Designing a minibinder for a Bacillota cell wall assembly protein

A helical tyrosine is the landmark of this site on the target, a cell wall assembly protein from Bacillota. The surrounding surface includes acidic loops and a helical patch of serine, valine, leucine and threonine.

Target sequence: MEIIQNSILNPPSDERIIKIENYSHVKFPTAFIEFIKKSNGGIPVTNKFILSQNECVVERFLCILDNPKESELGDYDISVVLTQLDERLTDNGELIGDELIPFGALFGGDFVCLDYTVSQEPTICIWYHEESEELAPVIEKIADNINEFFEMLSE

Starting binder, 88 residues: SEYDGMTNEARVAALEAVRADLLRRQKEAENSGDLSAKNAKELAHIRRILGMVDDAFKLFAEPDTAKTMKLKANEFERIMFQYEVLIQ

Here is the predicted structure of the unmutated complex.
């Protein structure tokens, strides 16, 4: 996977990462944290993957920013995207409703997400946000883990 | 969580303070004359949080049971996160 170097933002503090994990009641995979620290908000050159015979194109990866409102790219911050997507994913009172953590913006308005709906070891899915409704997310599995997803990306 | 150990009385008081601040911010944004997409998005976010707070007051009016205590704590944390993102 190749990232446009001048698109990469400064890495977030560990405190900021932990805050988002605590809010969402998840632990991010080590590979995801390493990616964010190395390539925060980066635009992939290898930006395409095939899912169910459809070509999906990553616009850019989302970022974790210590101060999103102070950045021109604040709208790509994971916490900001989560608040803009503000859809309760389930009516099960035992769940928080933050079991889909977006980390990649697709052209067309959908997202690539860490999917915690089944396990604290997340799979990777596409969230078809434009087709989703309150309590009825439309998702499709892409990969078993983030490294497998990154290997699917091509020019 | 940073909200562990709060009473429901303290949560309601915090939500009342959040509501008061959001009403002020709403009025400021509405009166600013700023027609930008950025201001429109902020107004939409303020209004969404205000709706969440009003619904939360209905939830907090329900009796405390094991189930409603968890729902109250979770909804409070969700609102506070939304508010923190807005005011950053």
């Amino acid at each position: 996977m190749e990232i446009i170097q001048n698109s990469i933002l400064n890495p977030p503090s560990d405190e900021r990462i932990i805050k988002i994990e605590n809010y969402s009641h998840v632990k991010f995979p080590t590979a995801f944290i390493e990616f964010i620290k190395k390539s925060n908000g980066g635009i992939p050159v290898t930006n395409k993957f095939i899912l169910s015979q459809n070509e999906c194109v990553v616009e850019r990866f989302l970022c974790i920013l210590d101060n999103p409102k102070e950045s021109e790219l604040g709208d790509y911050d994971i916490s900001v995207v989560l608040t803009q997507l503000d859809e309760r994913l389930t009516d099960n009172g035992e769940l928080i409703g933050d079991e889909l953590i977006p980390f990649g913006a697709l052209f067309g308005g959908d997202f690539v997400c860490l999917d915690y709906t089944v396990s604290q070891e997340p799979t990777i899915c596409i969230w078809y946000h434009e087709e989703s409704e309150e309590l009825a997310p439309v998702i499709e599995k892409i990969a078993d883990n983030i490294n497998e997803f990154f290997e699917m990306l091509s020019e | 969580s940073e909200y562990d150990g709060m009473t429901n009385e303290a949560r309601v008081a915090a939500l009342e303070a959040v509501r008061a601040d959001l009403l002020r911010r709403q009025k400021e944004a509405e009166n600013s004359g700023d027609l930008s997409a950025k201001n429109a998005k902020e107004l939409a976010h303020i209004r969404r949080i205000l709706g969440m707070v009003d619904d939360a007051f209905k939830l907090f009016a329900e009796p405390d049971t094991a189930k409603t205590m968890k729902l109250k704590a979770n909804e409070f944390e969700r609102i506070m996160f939304q508010y923190e993102v807005l005011i950053q």

All structures and binding outcomes here are computed predictions, not measurements. Each trial mutates the running best, initially the starting binder. Residues belong to the binder unless marked as the target's.

1. Problem: In predicted binding, is the E42Y, K70R, N74R variant an improvement or a regression? Solution: A large improvement, and it becomes the running best. On helix 3, N74 only rests against target I96. R74 hydrogen-bonds to the backbone of target Y23 and I96, lies against target Y23 and H25, and forms a salt bridge with target D98. Position 70 keeps its bridge to target E94, and position 42 still only grazes target K69. The reach and charge of R74 probably explain the gain, although no mutation is tested alone.

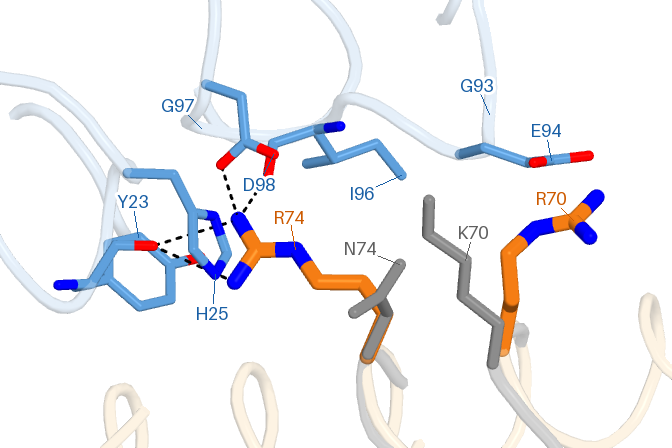
N74R and K70R near target Y23, E94, I96 and D98, with old side chains gray, new ones orange and target residues blue. The close-ups each come from a single predicted structure, whose polar contacts are dashed; the description keeps to bonds found in a majority of the models.

2. Problem: True or false: A14K, L71R and R74N weaken predicted binding. Solution: True, greatly, so they are dropped. N74 retains only the contact with target I96, and R71 loses the leucine's contact with target E94. Position 14, on helix 1, has no lasting target contact either way. Short, neutral asparagine seems unable to replace arginine.

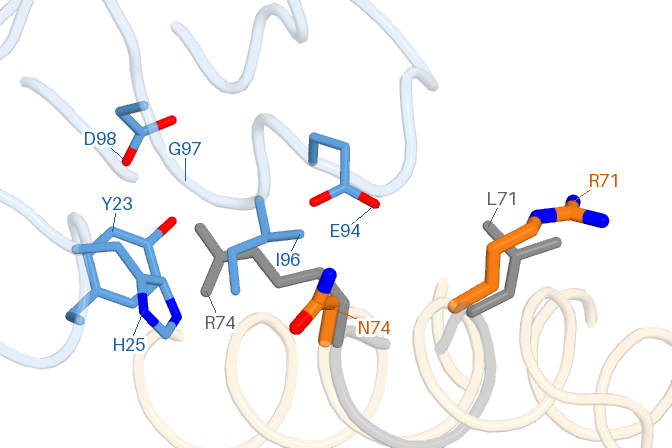
R74N and L71R near target Y23, E94, I96 and D98.

3. Problem: Explain whether the K41R, R74K, R78K variant gains or loses affinity. Solution: It loses much predicted affinity and is discarded. Position 41, on helix 2, still pairs with target D75, but K74 touches only target I96. K78 bridges target D86 and E87 yet gives up the arginine's packing against target Y23 and I96. Charge alone appears insufficient, perhaps because lysine lacks arginine's flat, hydrogen-bonding tip.

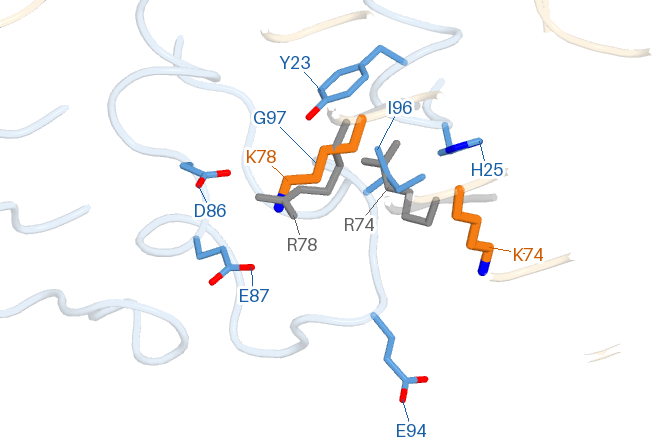
R74K and R78K near target Y23, D86, E87 and I96.

4. Problem: Tell me whether L71R and Q82Y leave binding better or worse. Solution: Far worse in the prediction, so the running best stands. R71 trades packing against target E94 for a salt bridge with target D91. On helix 3, Y82 still touches target T83 but lacks the glutamine's hydrogen bond to its backbone. R78 also loses its bridge to target D86. Either mutation could be responsible.

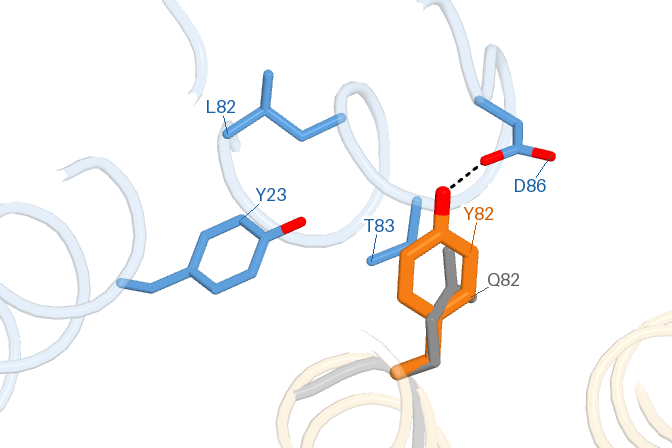
Q82Y near target L82, T83 and D86.

5. Problem: Is the R48H, R70Y variant an improvement or a regression? Solution: A large predicted regression, and it is not kept. On helix 2, H48 hydrogen-bonds to target D86, whereas R48 only brushes target T83. However, neutral Y70 loses the salt bridge with target E94, and R74 lets go of target Y23. These losses plausibly outweigh the new bond.

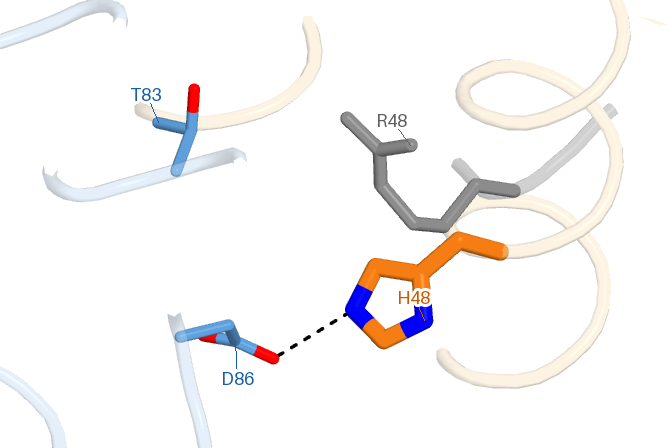
R48H near target T83 and D86.

6. Problem: True or false: R78L and E84D make a weaker binder. Solution: True, it is predicted to be much weaker and is set aside. L78 still meets target Y23 but loses target I96 and the bridge to target D86. The shorter D84 preserves the bridge to target K19, making the loss of R78 the likelier cause.

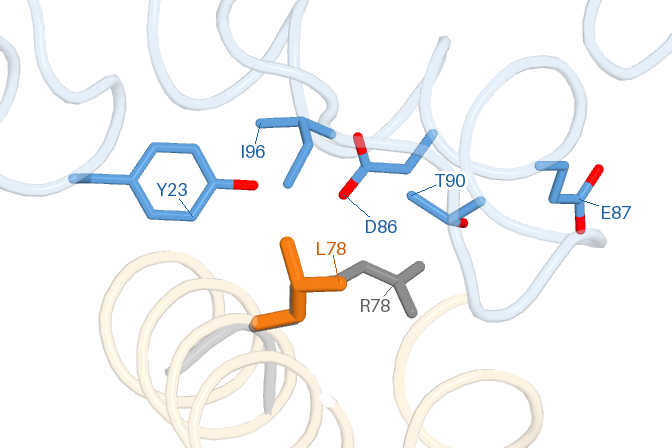
R78L near target Y23, D86 and I96.

7. Problem: Explain whether the Q82Y, Q88V variant gains or loses affinity. Solution: It gains predicted affinity and becomes the running best. Y82 keeps the glutamine's contacts with target T83 and adds a hydrogen bond to target D86. At the binder's tail, position 88 exchanges a hydrogen bond to target R16 for one from its own backbone to target K69. K38 now pairs with target E70, while E84 and L86 settle against target K19 and V80, respectively. Neither mutation earns sole credit, but the result casts suspicion on L71R in trial 4.

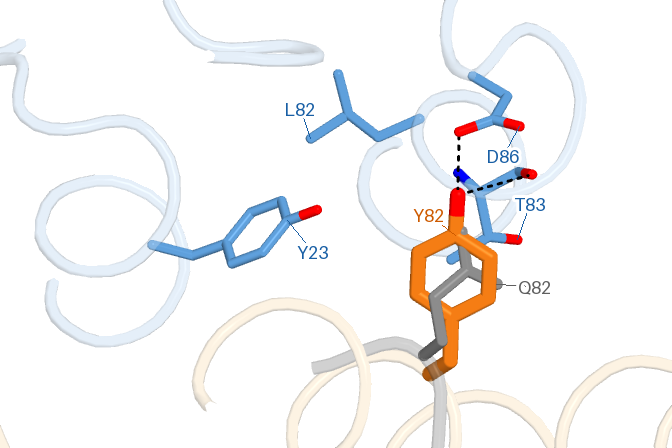
Q82Y near target Y23, T83 and D86.

8. Problem: Tell me whether R48K, Y82Q and I87M leave binding better or worse. Solution: Modelled binding is far worse, and none is retained. K48 and Q82 preserve their predecessors' bonds to target T83 and D86, and position 87 still skims target K69, so the local contacts do not explain the drop. Elsewhere, K38, L71 and L86 lose contact with target E70, E94 and V80, respectively.

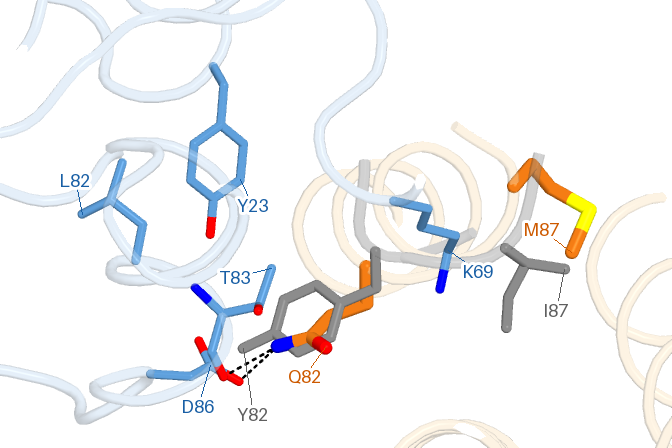
Y82Q and I87M near target K69, T83 and D86.

9. Problem: Is the E2K, K38R, R78M variant an improvement or a regression? Solution: A large computed regression, leaving the running best unchanged. Reversing the charge at loop position 2 removes a bridge to target K19. R38 swaps the bridge to target E70 for a hydrogen bond to the backbone of target K69. M78 touches target Y23 but loses target D86 and I96. Lost charge pairing is a likely common cause.

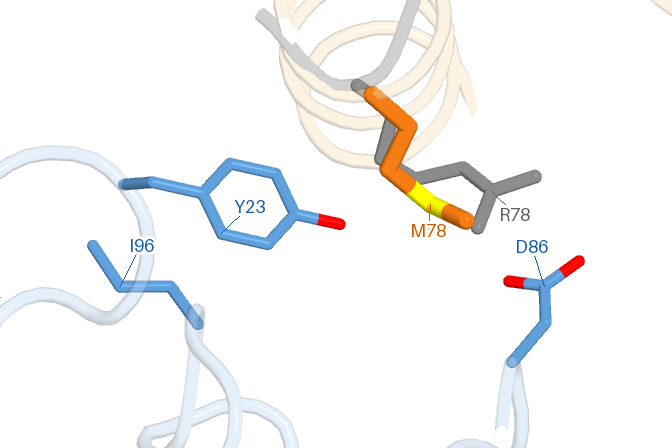
R78M near target Y23, D86 and I96.

10. Problem: True or false: T65K, R70K and R74N weaken binding. Solution: True, predicted binding falls sharply, and they are dropped. Loop position 65 has no lasting target contact, and K70 only grazes target E94 instead of bridging to it. N74 touches target I96 and bonds to the backbone of target E94, which apparently cannot replace the arginine's hold on target Y23 and D98.

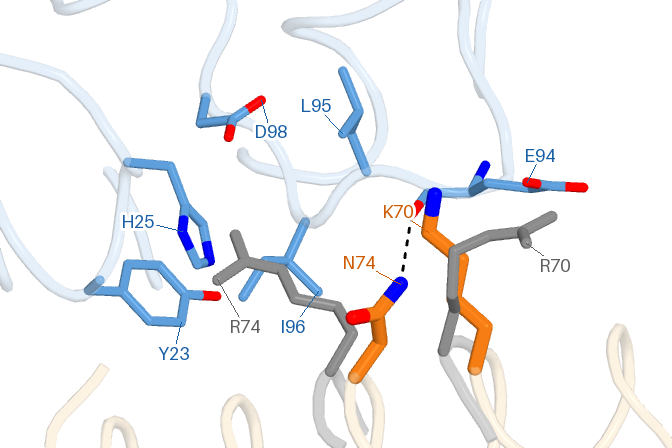
R74N and R70K near target Y23, E94, I96 and D98.

11. Problem: Explain whether the R70K, R74N variant gains or loses affinity. Solution: It loses much computed affinity and is discarded. K70 rests against target E94 without a salt bridge, and N74 scarcely reaches target L95 and I96. Giving up these arginines is therefore enough for a large loss, even without T65K.

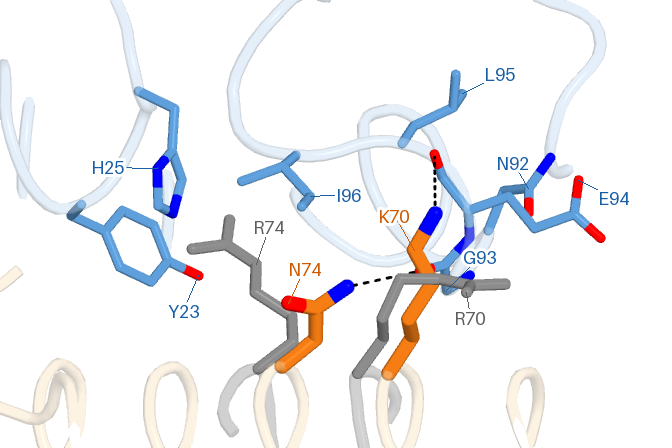
R74N and R70K near target E94, L95 and I96.

12. Problem: Tell me whether R78A and E84S leave binding better or worse. Solution: Predicted binding is far worse, so neither is kept. A78 loses target D86 and I96 and hardly reaches target Y23. S84 offers target K19 a hydrogen bond in place of a salt bridge. R48 and Y82 also lose their bonds to target D86. Small, neutral side chains seem poorly matched to these charged partners.

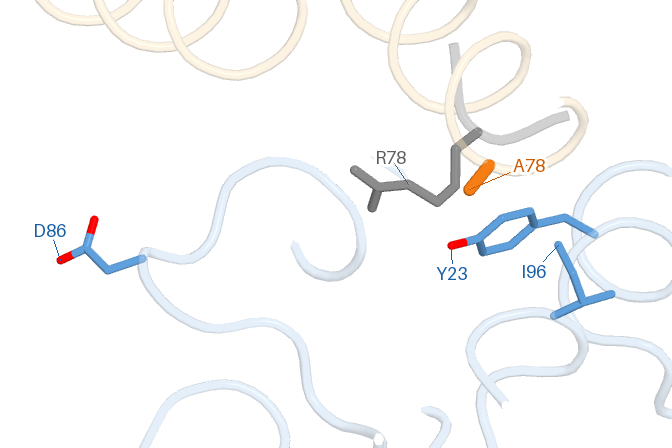
R78A near target Y23, D86 and I96.

13. Problem: Is the L71R, Y82N variant an improvement or a regression? Solution: A large predicted regression, and it is set aside. R71 only brushes target E94, where leucine fits closely. N82 still touches target T83 but loses the hydrogen bonds to target T83 and D86. Every variant carrying L71R fares badly, though always alongside other mutations.

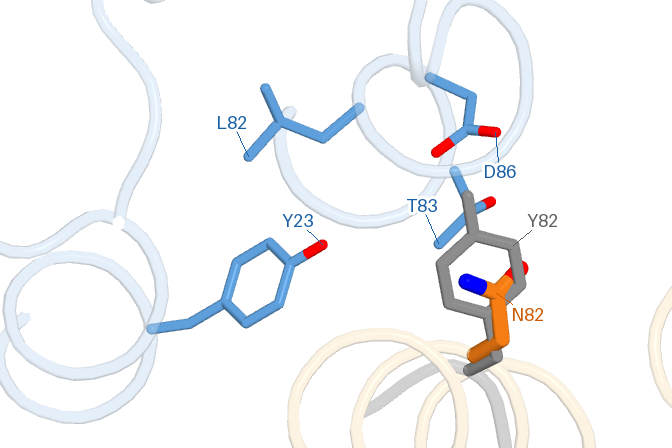
Y82N near target T83 and D86.

14. Problem: True or false: E77Y and Y82T make a weaker binder. Solution: False; predicted binding barely shifts, and the running best stays. T82 touches target T83 without the tyrosine's hydrogen bonds. Y77 trades a hydrogen bond to target H25 for one to the backbone of target Y23, and nestles against target Y23, I96 and G97. R74 leaves target Y23 and engages target E87 and G93. Gains and losses may cancel.

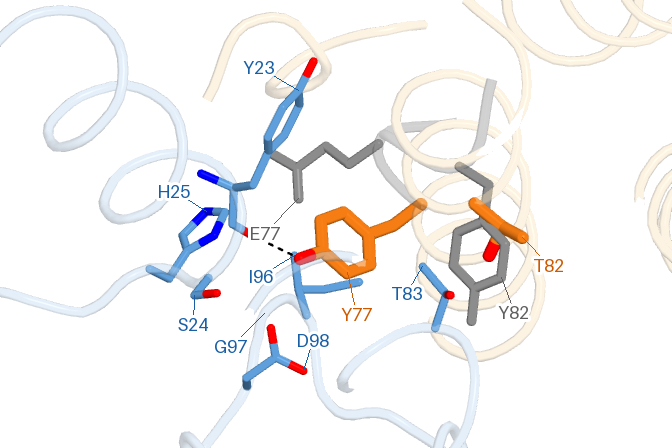
E77Y and Y82T near target Y23, H25, T83 and I96.

15. Problem: Explain whether the F81V, V85H, I87S variant gains or loses affinity. Solution: It is predicted to lose heavily and is discarded. In the running best, F81 covers target Y23, S79, L82 and T83, V85 sits against target S79 and V80, and I87 grazes target K69. The variant cannot be placed reliably on the target, so its contacts are unknown. Shrinking F81 and putting a larger, polar residue at 85 may spoil the fit.

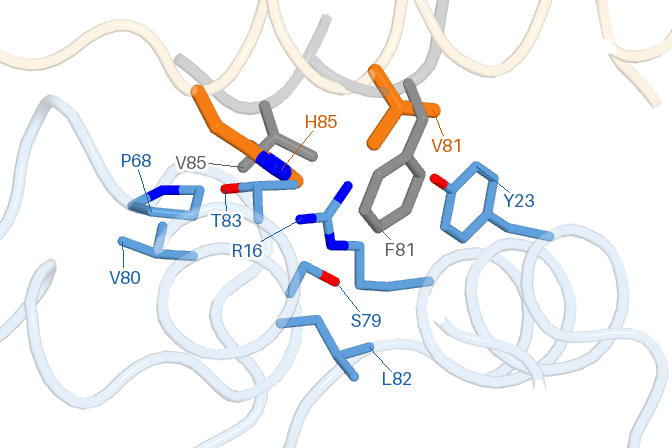
V85H and F81V with target Y23, S79, V80 and T83.

The overall best comes from trial 7. It carries E42Y, K70R, N74R, Q82Y and Q88V, has a confidently modelled interface, and is predicted to bind far better than the start.

Final sequence: SEYDGMTNEARVAALEAVRADLLRRQKEAENSGDLSAKNAKYLAHIRRILGMVDDAFKLFAEPDTAKTMRLKAREFERIMFYYEVLIV

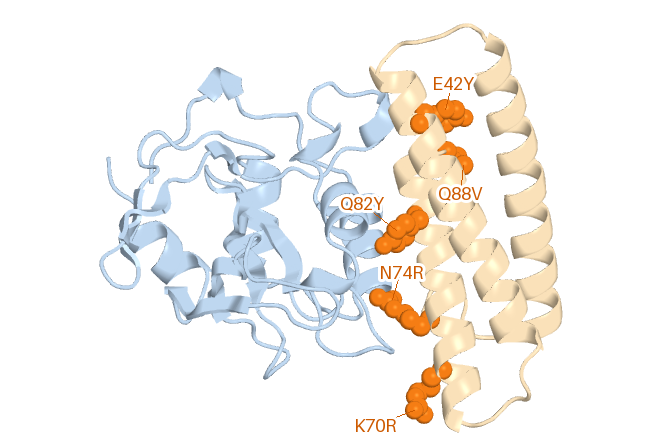
The final complex, with the target pale blue, the binder pale orange and side chains that differ from the start as orange spheres.

The predictions favor an interface carried by helix 3, with long, positive side chains facing the acidic loops. R70 meets target E94, while R74 and R78 pair with target D98 and D86, respectively, and both lie against target Y23. Hydrophobic F81, V85 and L86 cover the target helix from S79 to T83. Around this core, K38, K41 and R48 pair with target E70, D75 and D86, and acidic E2 and E84 meet target K19. Tyrosine suits position 82, though threonine does about as well when combined with Y77.

Judging from mutations made in combination, the predictions argue against replacing R74 or R78, even with lysine, putting arginine in place of L71, removing the outer charge pairs, or disturbing the hydrophobic patch at F81 and V85.